# Side-chain replacements in a nanobody directed at peroxiredoxin

The nanobody covered a largely acidic surface of peroxiredoxin, made up of a short helix, the strand leading into it and the neighboring loops. All structures and outcomes reported here were predicted by a structural model and have not been verified by experiment.

Target sequence: MDDTVPAVGTDAPAFTAPVADDDGITPRPLDAYLDETPTVLAFFPAAFSGTCTTEFCTFRDSLGPLATEEATVLGISTDLPWALAEFRAAESLPFPLVADNDGSVCRAYGVRTKYEQLGIDGVARRSVFVVDANGTVTYRWLADDPGTEPDYGAVSAAVEAAGED

Starting binder: QVQLQESGGGLVQPGGSLRLSCAASGSDFKIHSMGWYRQVPGKERELVATINSKGRIHFADSARGRFTISRGNAKNTVYLQMNNLKPEDTAVYYCWSILRPDRLTSTWGQGTQVTVSS

Co-folded model of the target and the binder:
């Protein structure tokens, strides 16, 4: 049950979790971010765990352009909110980060997984969901392997399609 | 710059009602979501209720069933109707909002005191 990924056409699971943004760390419900424009939920395994340098950061450079007046982006991991706040500042991420430190959001989206070679249990499987203005999942992508990235052109197209409703 | 101004707080007996209002003002802003948090001195601010630009509402468990939230016609005003108030509802109530386009900026009001005691 907890491993069920929401199907396209179904309601995005609701949640309230600490969110790190420019004003600090505050618990916020998903409903506060849903509006007339689409919302991208981008799950990632852990802050600081990938290759990010001052000049190159896949997370910032691929997801940042989606955070426009026409779409909201939320990055989600199981890190504590203070770590996410530091990650956001260090990488100049232009979107909020959601701290799913008890794993309940990852469980609701069926994306809770492990890094067994490091002894880590309960991280987010890299994945992307697009949620339209009605709170309906209209696109999903889940990584088959830990190093896989989505087709960001397809994600961008899904965001545009969800906004045309 | 966006400024939020709360009103409607005060002293009320247990079981009573209060209506809080919050108005946003300023230039070159668009409100994404508005809502209410509350804070007892020495504790963290606690979510009470939110309402987004489409009227989607969320209540914290402590508020569900007793409080209602709505937005004014221009969507720059939010109201919190609090019924059946209890002593544990005593707090400073803060209006908040998330602004477009980046959803990174949030704004807080100055707070209005609600005191529930006999």
């Amino acid at each position: 049950m907890d491993d069920t990924v929401p199907a396209v056409g179904t309601d995005a699971p609701a949640f309230t979790a600490p969110v790190a943004d420019d004003d600090g760390i505050t618990p916020r419900p998903l409903d506060a971010y849903l509006d007339e424009t689409p919302t991208v939920l981008a799950f990632f395994p852990a802050a600081f765990s990938g290759t990010c340098t001052t000049e190159f950061c896949t997370f910032r450079d691929s997801l940042g352009p989606l955070a426009t007046e026409e779409a909201t982006v939320l990055g989600i991991s199981t890190d504590l909110p203070w770590a996410l706040a530091e990650f956001r500042a260090a990488e100049s991420l232009p979107f909020p980060l959601v701290a799913d430190n008890d794993g309940s959001v990852c469980r609701a989206y069926g994306v809770r997984t492990k890094y067994e070679q490091l002894g880590i249990d309960g991280v987010a499987r890299r994945s992307v969901f697009v949620v339209d203005a009605n709170g309906t999942v209209t696109y999903r992508w889940l990584a088959d392997d830990p190093g896989t990235e989505p087709d960001y052109g397809a994600v961008s197209a899904a965001v545009e399609a969800a906004g045309e409703d | 710059q966006v400024q939020l101004q709360e009103s409607g707080g005060g002293l009320v007996q247990p079981g009573g009602s209060l209506r809080l209002s919050c108005a946003a003002s300023g230039s070159d802003f668009k409100i994404h979501s508005m809502g209410w948090y509350r804070q007892v001195p020495g504790k963290e601010r606690e979510l009470v209720a939110t309402i987004n630009s489409k009227g989607r509402i969320h209540f914290a468990d402590s508020a569900r069933g007793r409080f209602t939230i709505s937005r004014g016609n221009a969507k720059n005003t939010v109201y919190l109707q609090m019924n059946n108030l209890k002593p544990e509802d005593t707090a400073v109530y803060y209006c908040w909002s998330i602004l477009r386009p980046d959803r990174l900026t949030s704004t807080w009001g100055q707070g209005t005191q609600v005191t529930v005691s006999s």

Residues were numbered sequentially along each chain, not by an antibody scheme. Each candidate was built on and compared with the template, the best design up to that point.

## I98V/L104W/S106A

The I98V/L104W/S106A variant was predicted to bind far worse, and no reliable binding mode emerged. In the template's CDR3, I98 rested on target Y33, L104 lay against target D21, D22 and P94–P96, and S106 hydrogen-bonded to target D23 and R28. Crowding by tryptophan, a shorter side chain at 98 or the lost hydroxyl could each have contributed.

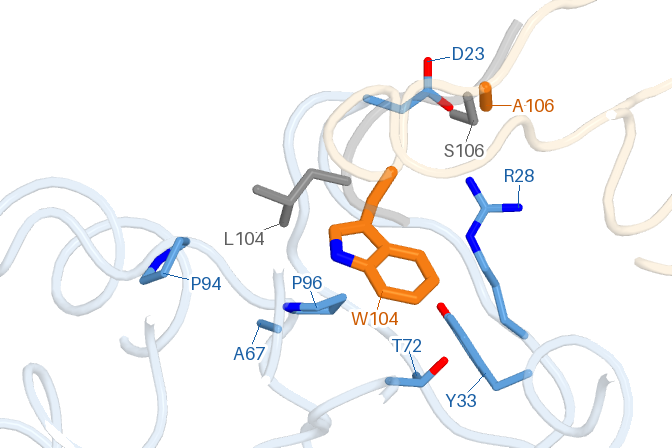
L104W and S106A near target D23, R28 and P96, with old side chains gray, new ones orange and target residues blue. The close-ups each come from a single predicted structure, whose polar contacts are dashed; the text counts only contacts that most of the models share.

## S53K/R100F/R103S

Introducing S53K/R100F/R103S weakened predicted binding and left the binder's placement uncertain. Binder S53 had hydrogen-bonded to target E36, both arginines had paired with target D35, and R100 had also reached E36. Removing these partners of an acidic loop together may have been costly.

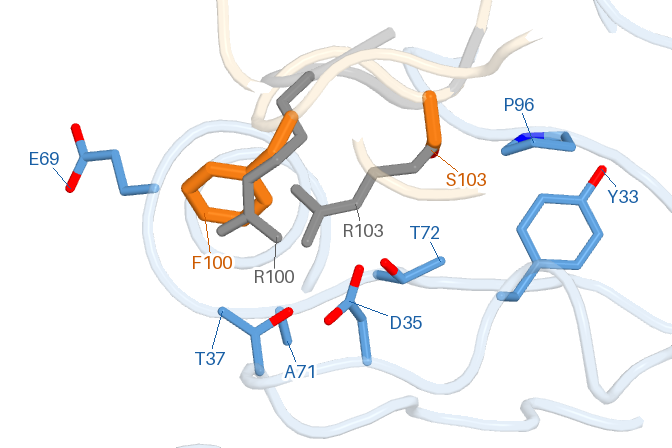
R103S and R100F beside target Y33, D35 and E69.

## S53Q/R56G/I98L

The model suggested that S53Q/R56G/I98L left recognition about the same. Binder G56 gave up arginine's salt bridge to target D31, Q53 lay against target D35 instead of bonding to E36, and L98 preserved the contact with target Y33. Losses and gains may have offset each other.

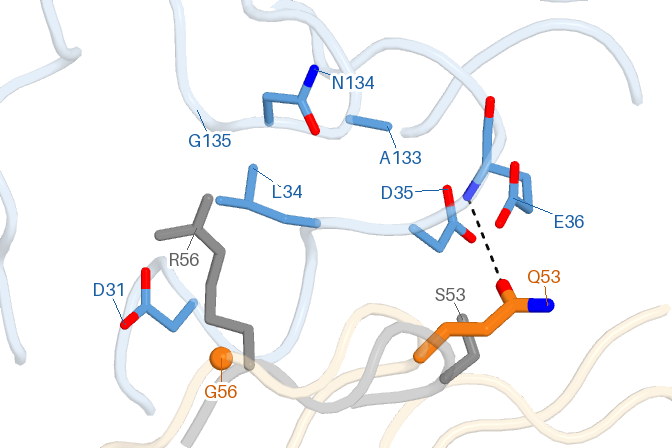
R56G and S53Q beside target D31, D35 and E36.

## T50S/R100Q

Relative to the template, T50S/R100Q gave a far poorer predicted binder with no dependable orientation. Serine lacked the methyl group of binder T50, which had contacted target P29, and glutamine lacked the charge that had paired binder R100 with target D35 and E36. The two effects could not be separated.

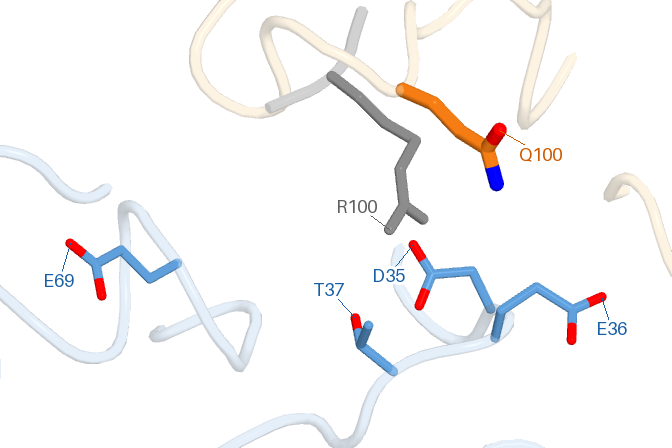
R100Q near target D35, E36 and E69.

## R100Y

For the R100Y variant, computed binding was essentially unchanged. Tyrosine only grazed target D35 and E36, so the arginine's salt bridges appeared dispensable. Their loss alone was therefore unlikely to explain the earlier declines involving this position.

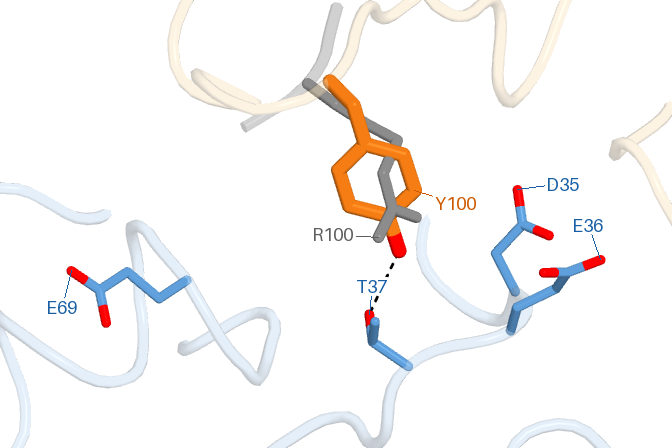
R100Y near target D35, E36 and T37.

## R56G/H58R/L104I

With R56G/H58R/L104I introduced, modelled binding weakened and the complex could not be placed reliably. Binder H58 had hydrogen-bonded to target T16 and contacted P29 and D31, while binder R56 had also engaged D31 and L104 had met target P94–P96. Disturbing both partners of D31 was one possible cause.

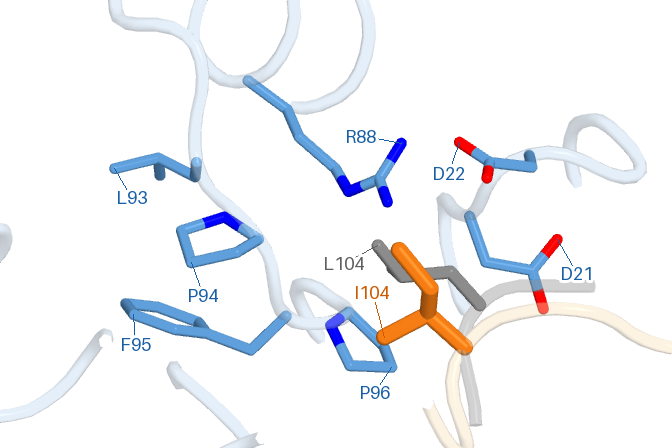
L104I among target D21, D22, P94 and P96.

## H32K/K54R

The model suggested that H32K/K54R enhanced recognition, and this candidate became the template. Binder K32 formed a salt bridge with target D35, where histidine had made a hydrogen bond, and also bonded to target T72. Binder R54 retained the hydrogen bond to target N134 and added a salt bridge to D165. Long, positive side chains plausibly suited these carboxylates, although binder R103 lost its own bridge to D35 and neither replacement was tested alone.

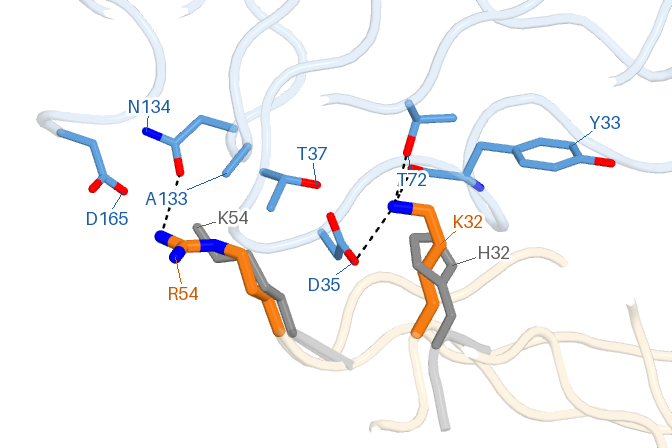
H32K and K54R with target D35, T72, N134 and D165.

## R56H

Compared with the new template, R56H made the nanobody a poorer predicted binder. Arginine had paired with target D31, lain along L34 and bonded to the N134 backbone, whereas the shorter, mostly neutral histidine merely brushed N134. These losses probably mattered here, but the earlier tolerance of R56G within S53Q/R56G/I98L suggested that their value depended on context.

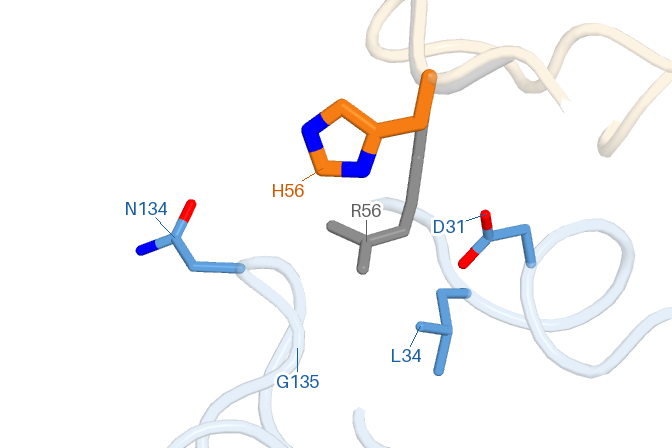
R56H beside target D31, L34 and N134.

## S33H/T50D

The S33H/T50D variant was computed to bind far worse and found no well-defined position. Binder S33 had bonded to the backbone of target A32, and T50 had sat against target P29 and A32. Histidine may have been too large for this close approach, and aspartate may have buried a charge against nonpolar side chains.

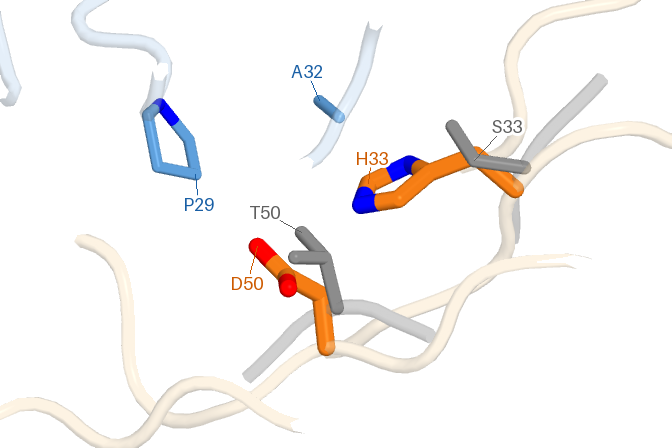
S33H and T50D facing target P29 and A32.

## K30Q

When K30Q was introduced, predicted binding stayed about the same. Glutamine lost lysine's salt bridge to target E36 and made no lasting contact of its own, implying that this ion pair contributed little.

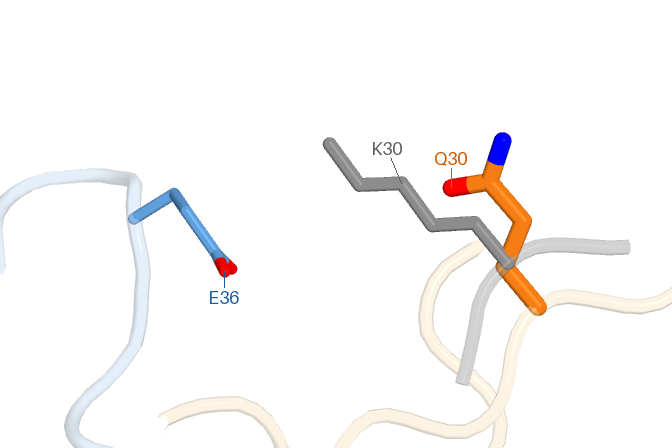
K30Q near target E36.

## P101L

According to the model, P101L improved recognition, and it was carried forward. Proline had only skimmed target T68, and leucine had no persistent target partner. Elsewhere, binder S106 gained a hydrogen bond to target D21, while K32 ceased to rest against target Y33. The local contacts did not explain the gain, though removing proline may have let CDR3 settle differently.

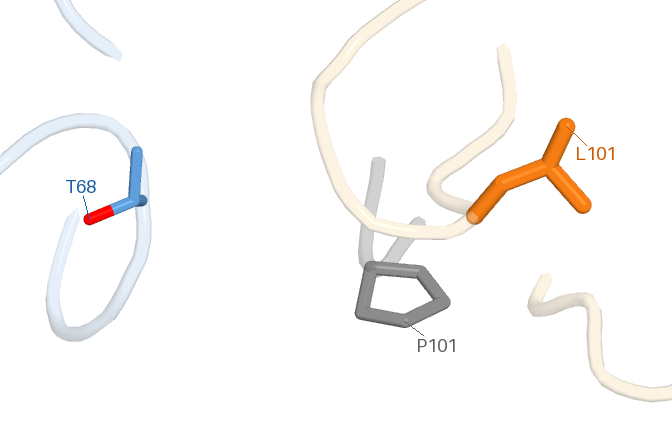
P101L near target T68.

## I57E/L104I

Relative to the template, I57E/L104I yielded an equivalent predicted binder and was not retained. Binder position 57 stayed at the fringe of target D31 with either side chain. Binder L104 had by now come to lie against target Y33 and P96, and isoleucine kept only the Y33 contact.

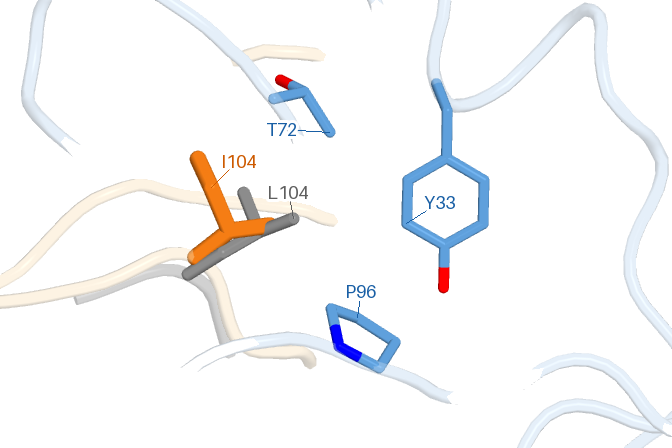
L104I near target Y33, T72 and P96.

## S33A/I98L/L104I

The S33A/I98L/L104I variant was predicted to bind better and became the template. Binder A33 stayed against target A32 without serine's hydrogen bond, L98 kept the contacts with target A32 and Y33, and I104 met target T72 in place of Y33 and P96. Binder N52 also gained contact with A32, and R56 added bonds to the target backbone at L34 and A133. The set may have seated the binder more snugly on the helix. I98L and L104I had each appeared in neutral candidates, but no variant isolated any of the three.

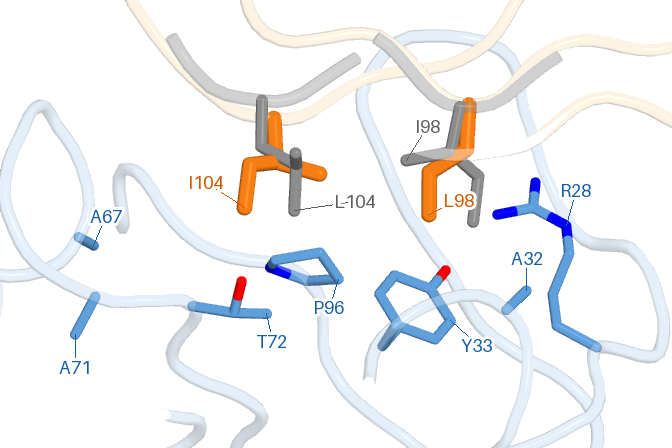
L104I and I98L around target A32, Y33 and T72.

## N52D/T105R

Adding N52D/T105R sharply weakened computed binding. Binder N52 had hydrogen-bonded to the backbone of target D31 and L34, which aspartate scarcely reached. Binder R105 gained a salt bridge to target D22, where threonine had made only marginal contact, but binder L47 lost its contact with target P29 and S53 its bond to target E36. Exchanging an amide donor for a negative charge beside an acidic surface was the likelier cause, although it was not tested separately.

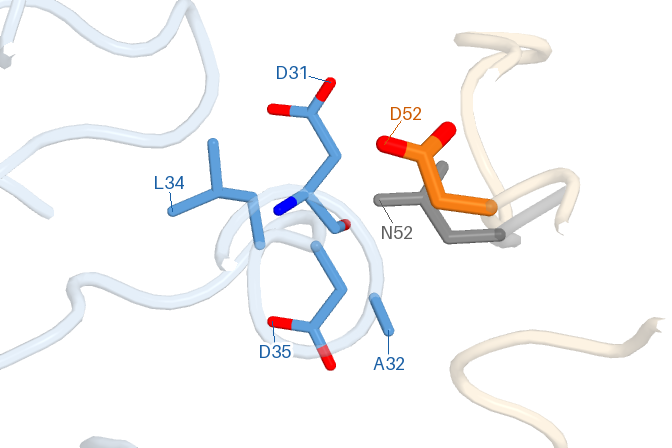
N52D beside target D31, A32, L34 and D35.

## I104P/T105S

The model indicated that I104P/T105S had little effect on recognition, and the template stood. Binder P104 left target T72 for glancing contact with P94 and P96, and S105 lost threonine's faint contact with target D21–D23. Binder R100 traded bonds to the target A67 and A71 backbone for salt bridges with D35 and E36, suggesting that CDR3 had comparably favorable arrangements.

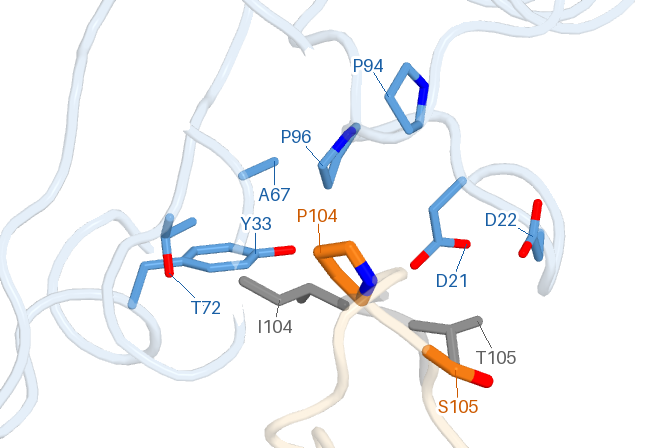
I104P and T105S near target D22, T72, P94 and P96.

## H32K/S33A/K54R/I98L/P101L/L104I in combination

The best design carried H32K/S33A/K54R/I98L/P101L/L104I. It was predicted to bind far better than the starting nanobody, with a confidently modelled interface.

Final binder: QVQLQESGGGLVQPGGSLRLSCAASGSDFKIKAMGWYRQVPGKERELVATINSRGRIHFADSARGRFTISRGNAKNTVYLQMNNLKPEDTAVYYCWSLLRLDRITSTWGQGTQVTVSS

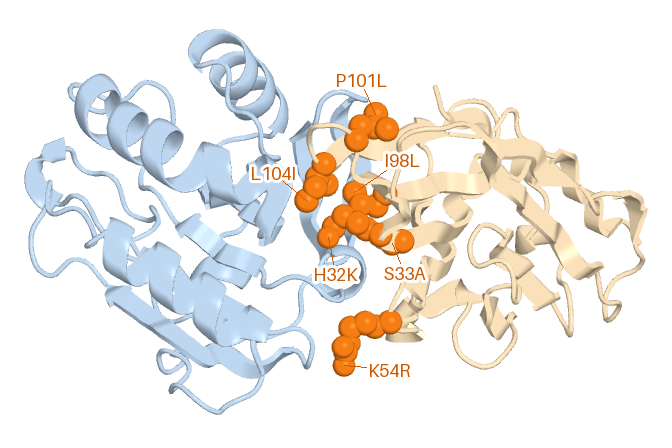
The final complex, with the target pale blue, the binder pale orange and side chains that differ from the start as orange spheres.

The predictions favored a compact center on target P29, A32 and Y33, with a small residue at binder position 33, threonine at 50 and leucine or isoleucine at 98. Binder Y37, L47, W96 and W108 covered the adjoining strand but were never varied. Around this center, the acidic rim and exposed backbone were best matched by long, positive side chains at binder positions 32, 54 and 56, alongside the hydrogen-bonding N52, H58 and S106. Leucine was preferred to proline at binder position 101, whereas the charges at 30 and 100 were individually dispensable and 104 accepted leucine, isoleucine or proline.

The predictions disfavored histidine at binder position 56. On the less direct evidence of combined replacements, they also argued against acidic residues at 50 or 52 and bulky rings at 33 or 104.